The target was an ABM domain-containing protein from Roseobacteraceae: MAHSFISSISLATALTLGPFQIATAQEAIMIVQHQVADYEEWKSVFDDALATRQSVGETAYRVLVDPADSNSVTVIFQWDTVERAQIFAADPILENGMQGAGVTSKPQFNFFKISDG

The starting binder was a 119-residue nanobody: EVQLLESGGGLVQPGGSLRLSCAASGRSISDARLAWFRQAPGKERELVSEINSSDETYYADSVKGRFTISRDNSKNTLYLQMNSLKPEDTAVYYCNAPWFGPGRADDYWGQGTLVTVSS

Structure prediction before any mutation:
């Protein structure tokens, strides 16, 4: 979903500075890579957790698999802020959830801010 | 059966303080990520603050410096201390406890407590 308009709040813009001007994107990208024991079982748990992930900051996701190994999974997440993504990834409770979903390697996390270019 | 029950809301003048409580039952909060959200009339629910199971915290910019999230695991209760309240803080405040367990995830919400900051 695009905010073809969010950016155009126009807004004229110049009048008084309300606290709302441009919506400066604070959204983050979190890329997670790991192995899973069984992709279909992992994916089922992953899909069931959507609402819970959204509560902790996820705003979008895309699942990728290595074309030579469907159990080598990469998930590209959008998150509402880098700080919240880092807090989520560092929470010890997440390790238990991942192991229970069949993650078999130590996940690799990388965090990015979106930079227009 | 997990239940979250918020309390401590009320009517307060600008500049005043309130302390919200969220009492959890049916499950320990010691290994939970906990959060306060709020929803003002006509607006989307928004995150106010969160605390993870290692007590790392996050605050929305609009409340940073004025609100403090904390928890007391021995009482199974999450708190939000709200100082220097503004009319813009008027909302229903919700306690949220997403749990990521082995092979499943559960997302619990309380019923909310109303905070009104009258100008």
């Amino acid at each position: 979903m695009a905010h073809s308009f969010i950016s155009s709040i126009s807004l004229a813009t110049a009048l008084t500075l309300g606290p709302f001007q441009i919506a400066t994107a604070q959204e983050a990208i979190m890329i997670v890579q790991h192995q899973v024991a069984d992709y279909e079982e992992w994916k089922s748990v992953f899909d069931d957790a959507l609402a819970t992930r959204q509560s902790v900051g996820e705003t979008a996701y895309r699942v990728l698999v290595d074309p030579a190994d469907s159990n080598s999974v990469t998930v590209i997440f959008q998150w509402d802020t880098v700080e919240r993504a880092q807090i989520f990834a560092a929470d010890p409770i997440l390790e238990n959830g991942m192991q229970g979903a069949g993650v078999t390697s130590k996940p690799q996390f990388n965090f990015f801010k979106i930079s227009d270019g | 059966e997990v239940q979250l029950l918020e309390s401590g809301g009320g009517l307060v003048q600008p500049g005043g303080s309130l302390r919200l409580s969220c009492a959890a039952s049916g499950r320990s909060i010691s290994d939970a990520r906990l959060a306060w959200f709020r929803q003002a009339p006509g607006k989307e629910r928004e995150l106010v603050s969160e605390i993870n199971s290692s007590d790392e915290t996050y605050y929305a910019d609009s409340v940073k410096g004025r609100f403090t999230i904390s928890r007391d695991n021995s009482k199974n209760t999450l708190y939000l201390q709200m100082n220097s309240l503004k009319p813009e803080d008027t909302a229903v405040y919700y306690c949220n406890a997403p749990w990521f367990g082995p092979g499943r995830a559960d997302d619990y919400w309380g019923q909310g407590t109303l905070v009104t900051v009258s100008s």

The site was mostly helical. The nanobody's CDR2 lay against target residues E83, R84, I87 and D91, its CDR3 covered target A49, T52, S55, V56 and F88, and its CDR1 residue R33 reached between these patches. Numbering is sequential along each chain, not by an antibody scheme. All structures and binding outcomes here were predicted computationally, not measured.

## Mutant 1

The first nanobody edits were S54G in CDR2 and P102G and D107N in CDR3. S54 and P102 only grazed the target, while D107 lay against target T52 and hydrogen-bonded to target S55.

The mutant ranked higher and became the baseline. N107 kept only the T52 contact, and binder S53 gained a hydrogen bond to the target's I93 backbone. Glycine may have let CDR2 settle closer, but no edit was tested alone.

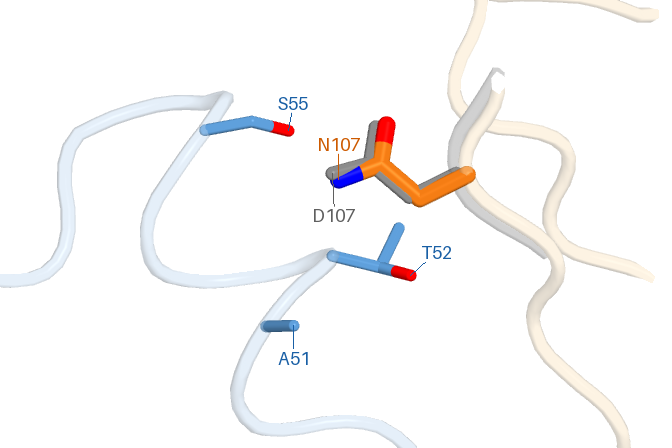
D107N near target A51, T52 and S55, with the old side chain gray, the new one orange and target residues blue. Dashes in these pictures mark polar contacts in a single prediction; the discussion ignores those that don't recur across predictions.

## Mutant 2

G54V and G102R replaced glycines that skimmed target D91 and P92, and G97 and G100, respectively.

Predicted binding hardly changed, so the baseline stayed. V54 rested on target P92, while R102 found no steady partner. That packing may have been offset by losing binder R33's salt bridge to target D91 and S53's bond to target I93.

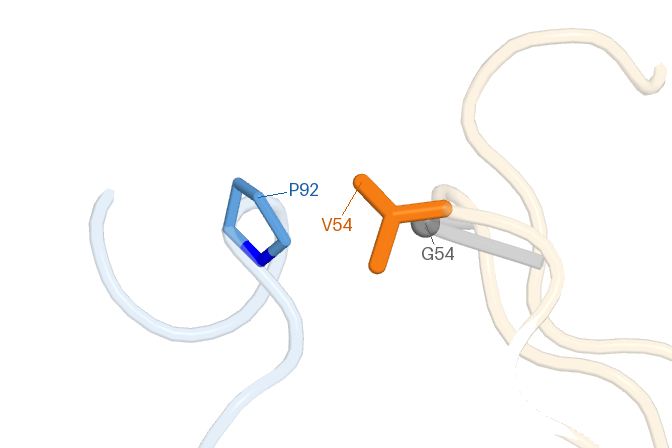
G54V beside target P92, with the old binder overlaid on the new pose.

## Mutant 3

A105G removed a CDR3 methyl group that sat against target A49 and T52.

It ranked lower. Glycine made no lasting contact, suggesting that even this tiny side chain supplied useful packing.

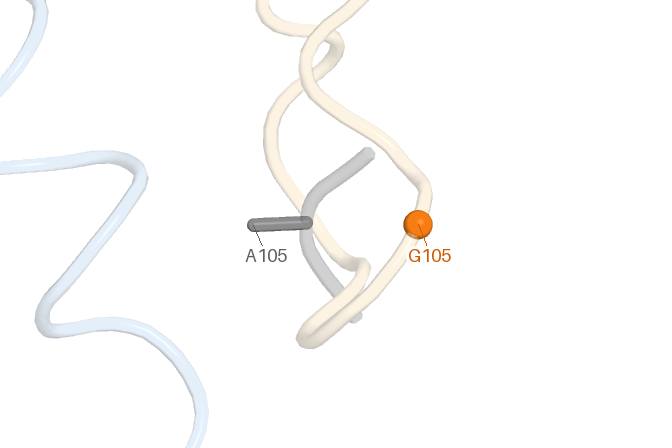
A105G, with no target residue near enough to draw.

## Mutant 4

N52D came with G103A. In CDR2, N52 touched target I87 and D91 and hydrogen-bonded to the I87 backbone; in CDR3, G103 brushed target V45.

The pair was predicted to weaken binding greatly, and no reliable pose emerged. Aspartate lacks asparagine's hydrogen-bond donor and could repel D91, though G103A may have contributed.

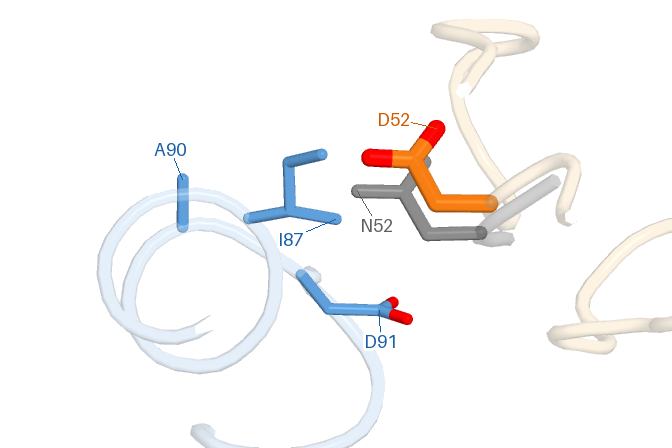
N52D near target I87, A90 and D91.

## Mutant 5

S53K and G54L changed adjacent CDR2 residues. S53 hydrogen-bonded to target D91 and the I93 backbone, while G54 made only glancing contact.

This mutant ranked far lower and could not be placed with confidence. Although lysine complements D91 in charge, the larger side chains probably did not fit this close approach.

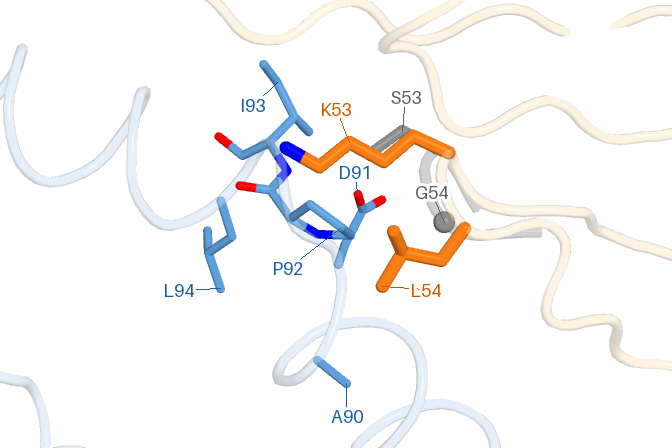
S53K and G54L overlaid on the earlier pose, beside target A90 through L94.

## Mutant 6

A32S changed a CDR1 residue with no steady contact, and E56L a CDR2 residue lying on target I87.

Together they were predicted to strengthen binding, and both entered the baseline. S32 remained free, while L56 covered I87, plausibly a better hydrophobic match than glutamate. Binder R33 also traded its target F88 contact and D91 salt bridge for a hydrogen bond to target S55's backbone, nearing the like-charged target R84. Neither edit could be credited alone.

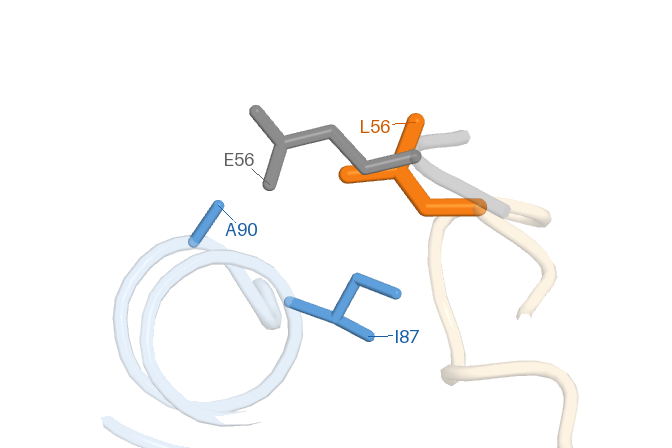
E56L beside target I87 and A90.

## Mutant 7

W99I and G102P altered CDR3, where W99 grazed target T52 and G102 grazed target N96 and G100.

The result ranked lower. The same light contacts persisted, leaving the drop unexplained.

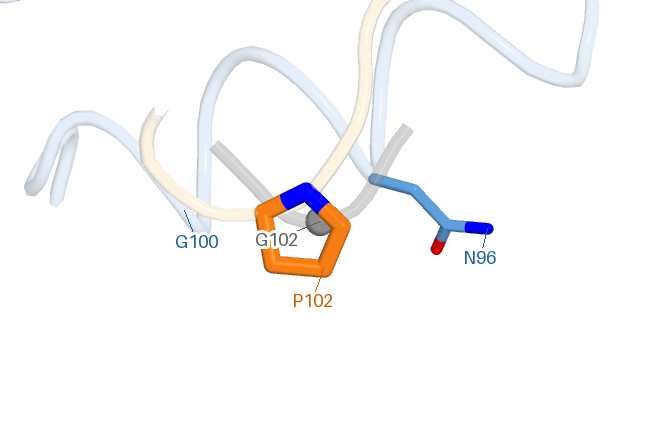
G102P near target N96 and G100.

## Mutant 8

T57R, N96W and D106S replaced residues that lightly touched the target: T57 at E83 and I87, N96 at S55, and D106 at T52.

Predicted binding weakened sharply. W96 pressed on target S55 and V56, R57 stayed peripheral, and S106 lost contact. Binder R33 returned to target F88 and D91, and binder P98 left V56. The bulky tryptophan may have displaced its neighbors.

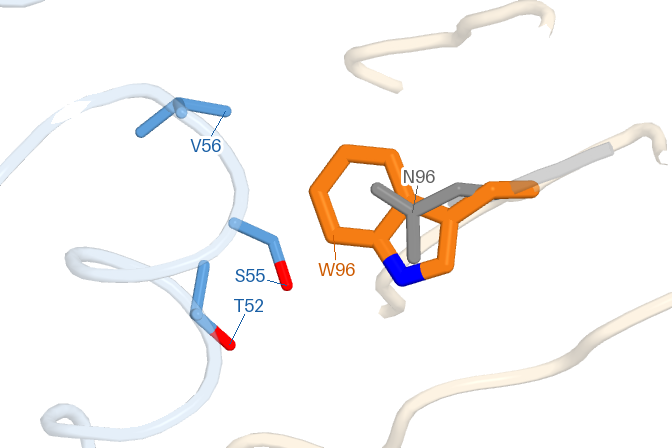
Binder N96W beside target T52, S55 and V56.

## Mutant 9

A105G was tried on the updated baseline, where alanine still met target A49 and T52.

Again it ranked lower. Glycine only skimmed T52, and binder R33 lost its bond to target S55. The repeat supported a role for the methyl group, although added loop flexibility could also have mattered.

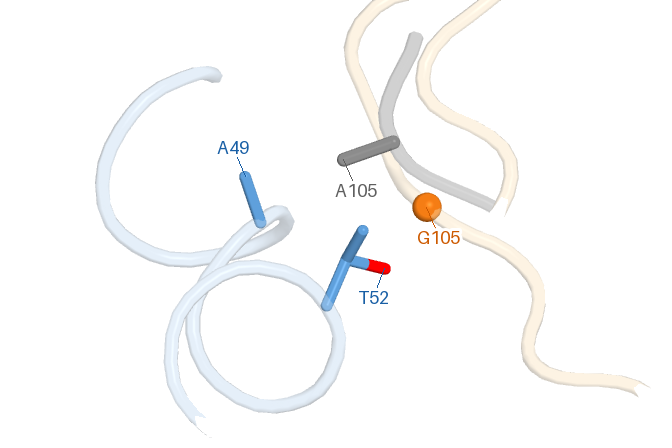
A105G near target A49 and T52.

## Mutant 10

L56H accompanied N107K. L56 rested on target I87; N107 touched target T52 and, in this baseline, hydrogen-bonded to the target's A51 backbone.

The mutant ranked far below the baseline. H56 reached target I87 and A90, but K107 merely brushed target A51 and S55. Losing the short amide's fit, placing a more polar group on I87, or both could have been responsible.

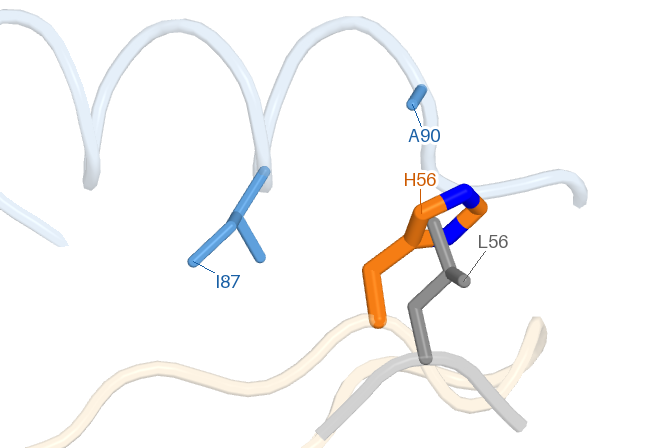
L56H beside target I87 and A90.

## Mutant 11

D55G removed a CDR2 side chain with no steady target contact.

The ranking was essentially unchanged, and the edit was not kept. Glycine made no contact either, so this position probably contributed little.

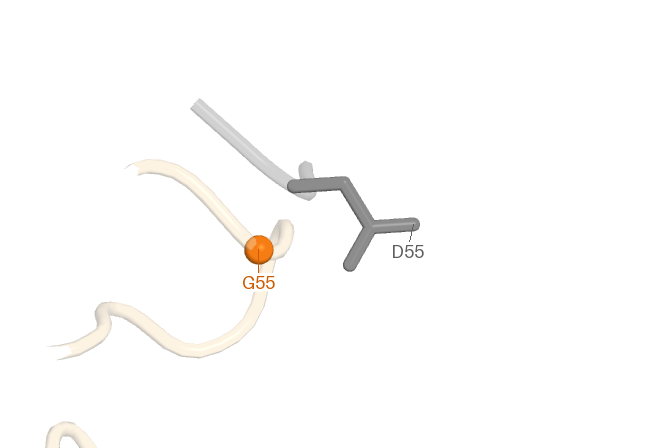
D55G, with no target residue close enough to show.

## Mutant 12

D31L replaced a CDR1 aspartate lying against target I93.

The edit was predicted to weaken binding. Leucine scarcely reached I93, and binder F100, A105 and N107 lost contacts with target R53, A49 and T52, respectively. Matching hydrophobic groups apparently did not help without a suitable geometry.

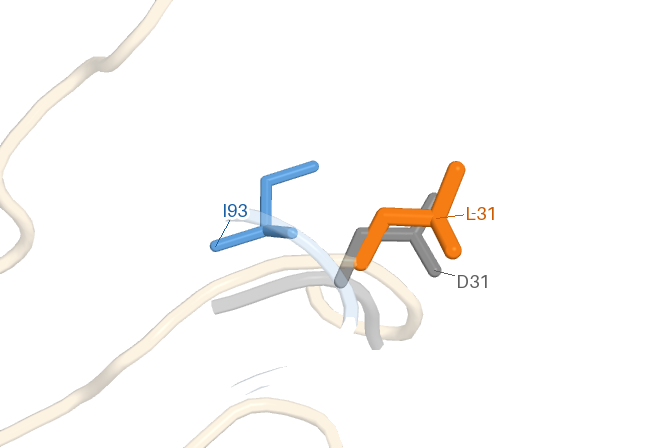
D31L next to target I93.

## Mutant 13

P98A changed a CDR3 proline that sat on target T52 and V56.

It ranked higher and became the baseline. Alanine only grazed target T52 and I93, but binder F100 now packed against I93 and N107 hydrogen-bonded to target S55. Removing the rigid ring may have let CDR3 seat better, outweighing the loss of S53's bond to I93 and F100's contact with target R53.

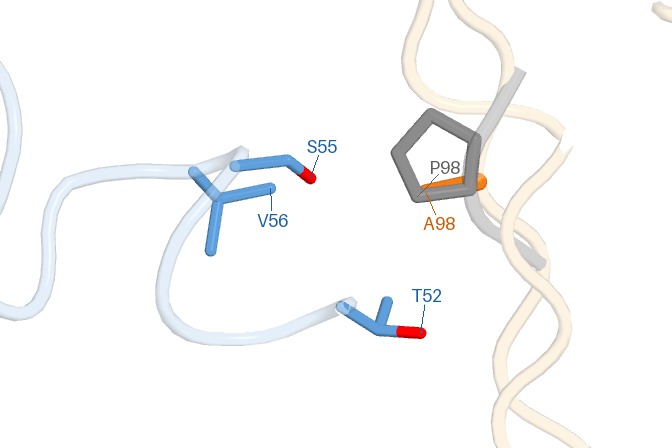
P98A near target T52, S55 and V56.

## Mutant 14

N52G and Y58D altered CDR2, where N52 hydrogen-bonded to the target's I87 backbone and Y58 lay across target E83 and R84.

A large loss of binding was predicted. G52 barely reached target D91, and D58 shifted to I87. Losing both the amide bond and the aromatic surface probably loosened this side of the interface.

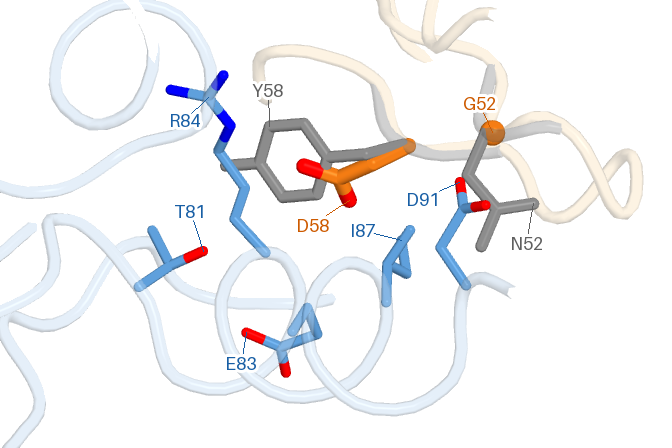
Y58D and N52G near target E83, R84, I87 and D91, with the old binder overlaid on the new pose.

## Mutant 15

D31T, E50D and A105S came together. D31 touched target I93, E50 formed a salt bridge with target R84, and A105 met target A49 and T52.

The combination ranked lower. All those interactions survived, and S105 added a hydrogen bond to T52, so the contacts did not explain the result.

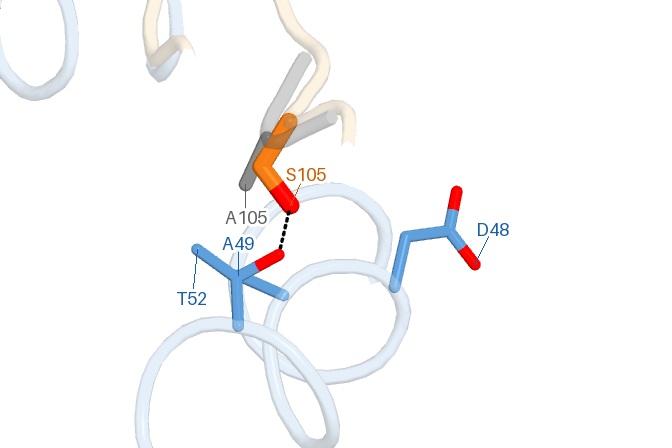
A105S beside target D48, A49 and T52.

## Mutant 16

Next came S53K, N96T and F100Y. S53 hydrogen-bonded to target D91, N96 brushed target S55, and F100 nestled among target T52, F88 and I93.

The ranking fell steeply, with no dependable pose. Both mutants containing S53K behaved this way, casting suspicion on lysine without isolating it.

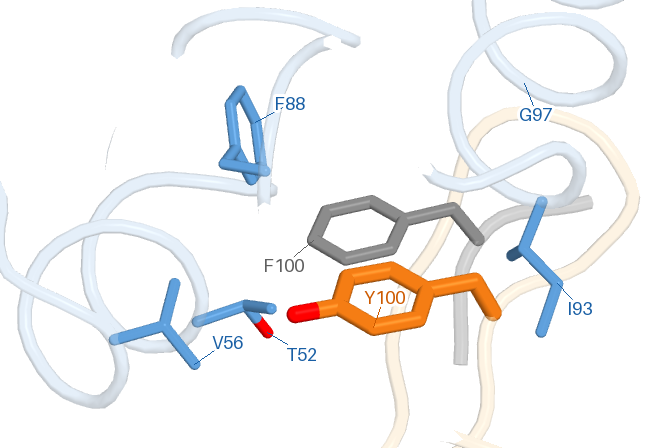
F100Y among target T52, V56, F88, I93 and G97.

## Mutant 17

F100L, R104M and N107W reshaped CDR3. F100 contacted target T52, F88 and I93, R104 grazed target V45, and N107 hydrogen-bonded to target S55.

These edits were predicted to weaken binding substantially. L100 and W107 both found packing partners and M104 brushed T52, but the S55 bond vanished and binder A105 lost its packing. Tryptophan's bulk may have lifted that stretch of loop.

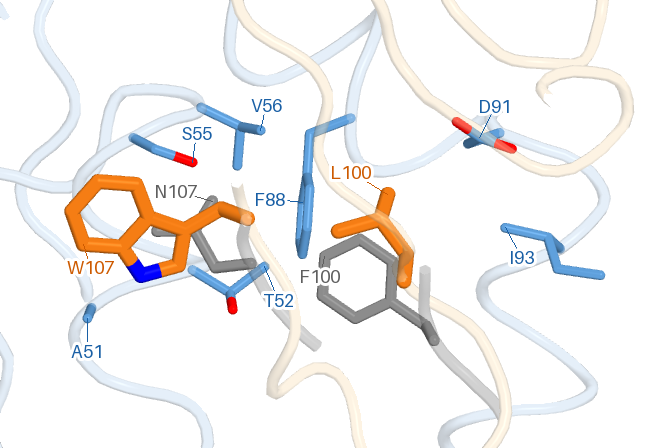
F100L and N107W near target A51, T52, S55, V56, F88 and I93.

## Mutant 18

S32A reverted a residue that skimmed target I93, while F100W enlarged the ring lying on target T52, F88 and I93.

The mutant ranked about level with the baseline, which was retained. A32 had no steady contact, and W100 additionally reached target R53 and V56. There seemed to be room for a larger ring, but no evident benefit.

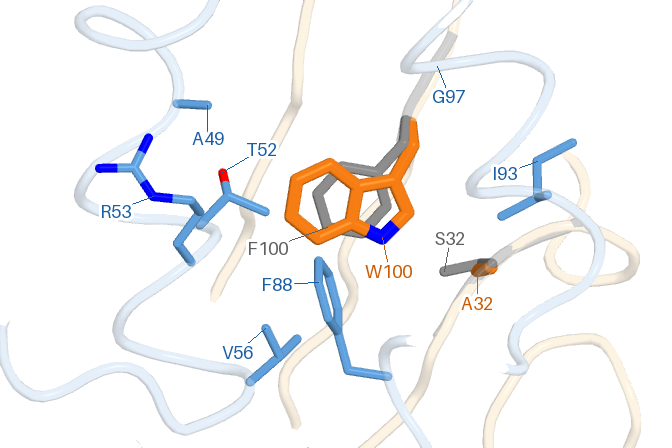
F100W and S32A with target T52, R53, V56, F88 and I93.

## Mutant 19

N96L, F100Y and A105N were combined. N96 lightly touched target S55, F100 met target T52, F88 and I93, and A105 rested on target A49 and T52.

The mutant ranked far lower. L96 packed against S55, but Y100 lost I93, and binder N105 and N107 no longer packed on T52. Larger polar groups at 100 and 105 may have disturbed the fit, though N96L could have shared the blame.

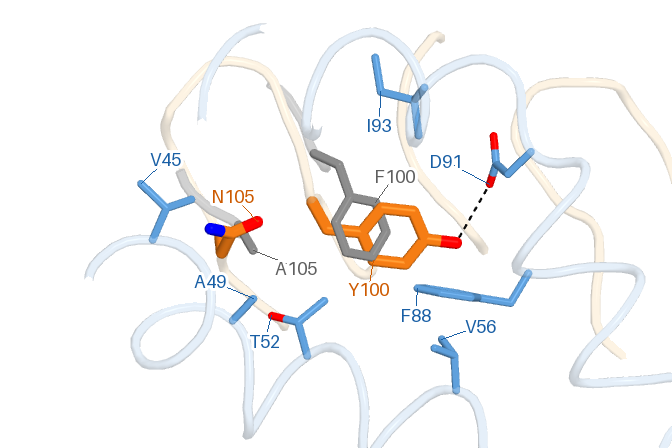
F100Y and A105N near target A49, T52, V56, F88 and I93.

## The resulting design

The best design was mutant 13: EVQLLESGGGLVQPGGSLRLSCAASGRSISDSRLAWFRQAPGKERELVSEINSGDLTYYADSVKGRFTISRDNSKNTLYLQMNSLKPEDTAVYYCNAAWFGGGRADNYWGQGTLVTVSS

It carried A32S, S54G, E56L, P98A, P102G and D107N, ranked far higher than the start, and had a confidently predicted interface.

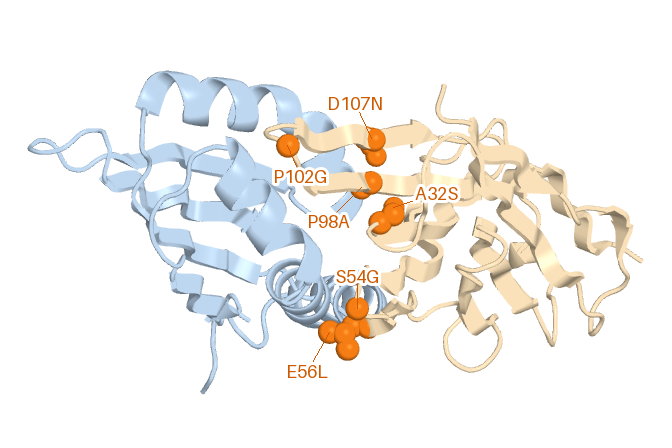
The final complex, with the target pale blue, the binder pale orange and the changed side chains as orange spheres.

Around target E83 to I93, the predictions favored small hydrogen-bonding residues in CDR2: N52 for the I87 backbone and S53 for D91. Binder E50, Y58 and framework L47 surrounded target R84 with complementary charge and packing, while hydrophobic L56 covered I87. In CDR1, aspartate at 31 was preferred to leucine beside target I93, and R33 reached target S55 and V56.

In CDR3, they favored phenylalanine or possibly tryptophan at 100 against target F88 and I93, alanine over proline at 98, alanine at 105 against target A49 and T52, and a short amide at 107 near target S55. They argued against glycine at 105 and, less certainly because the edits came in groups, against bulk at 53, 96 or 107 and against giving up N52's amide or Y58's ring.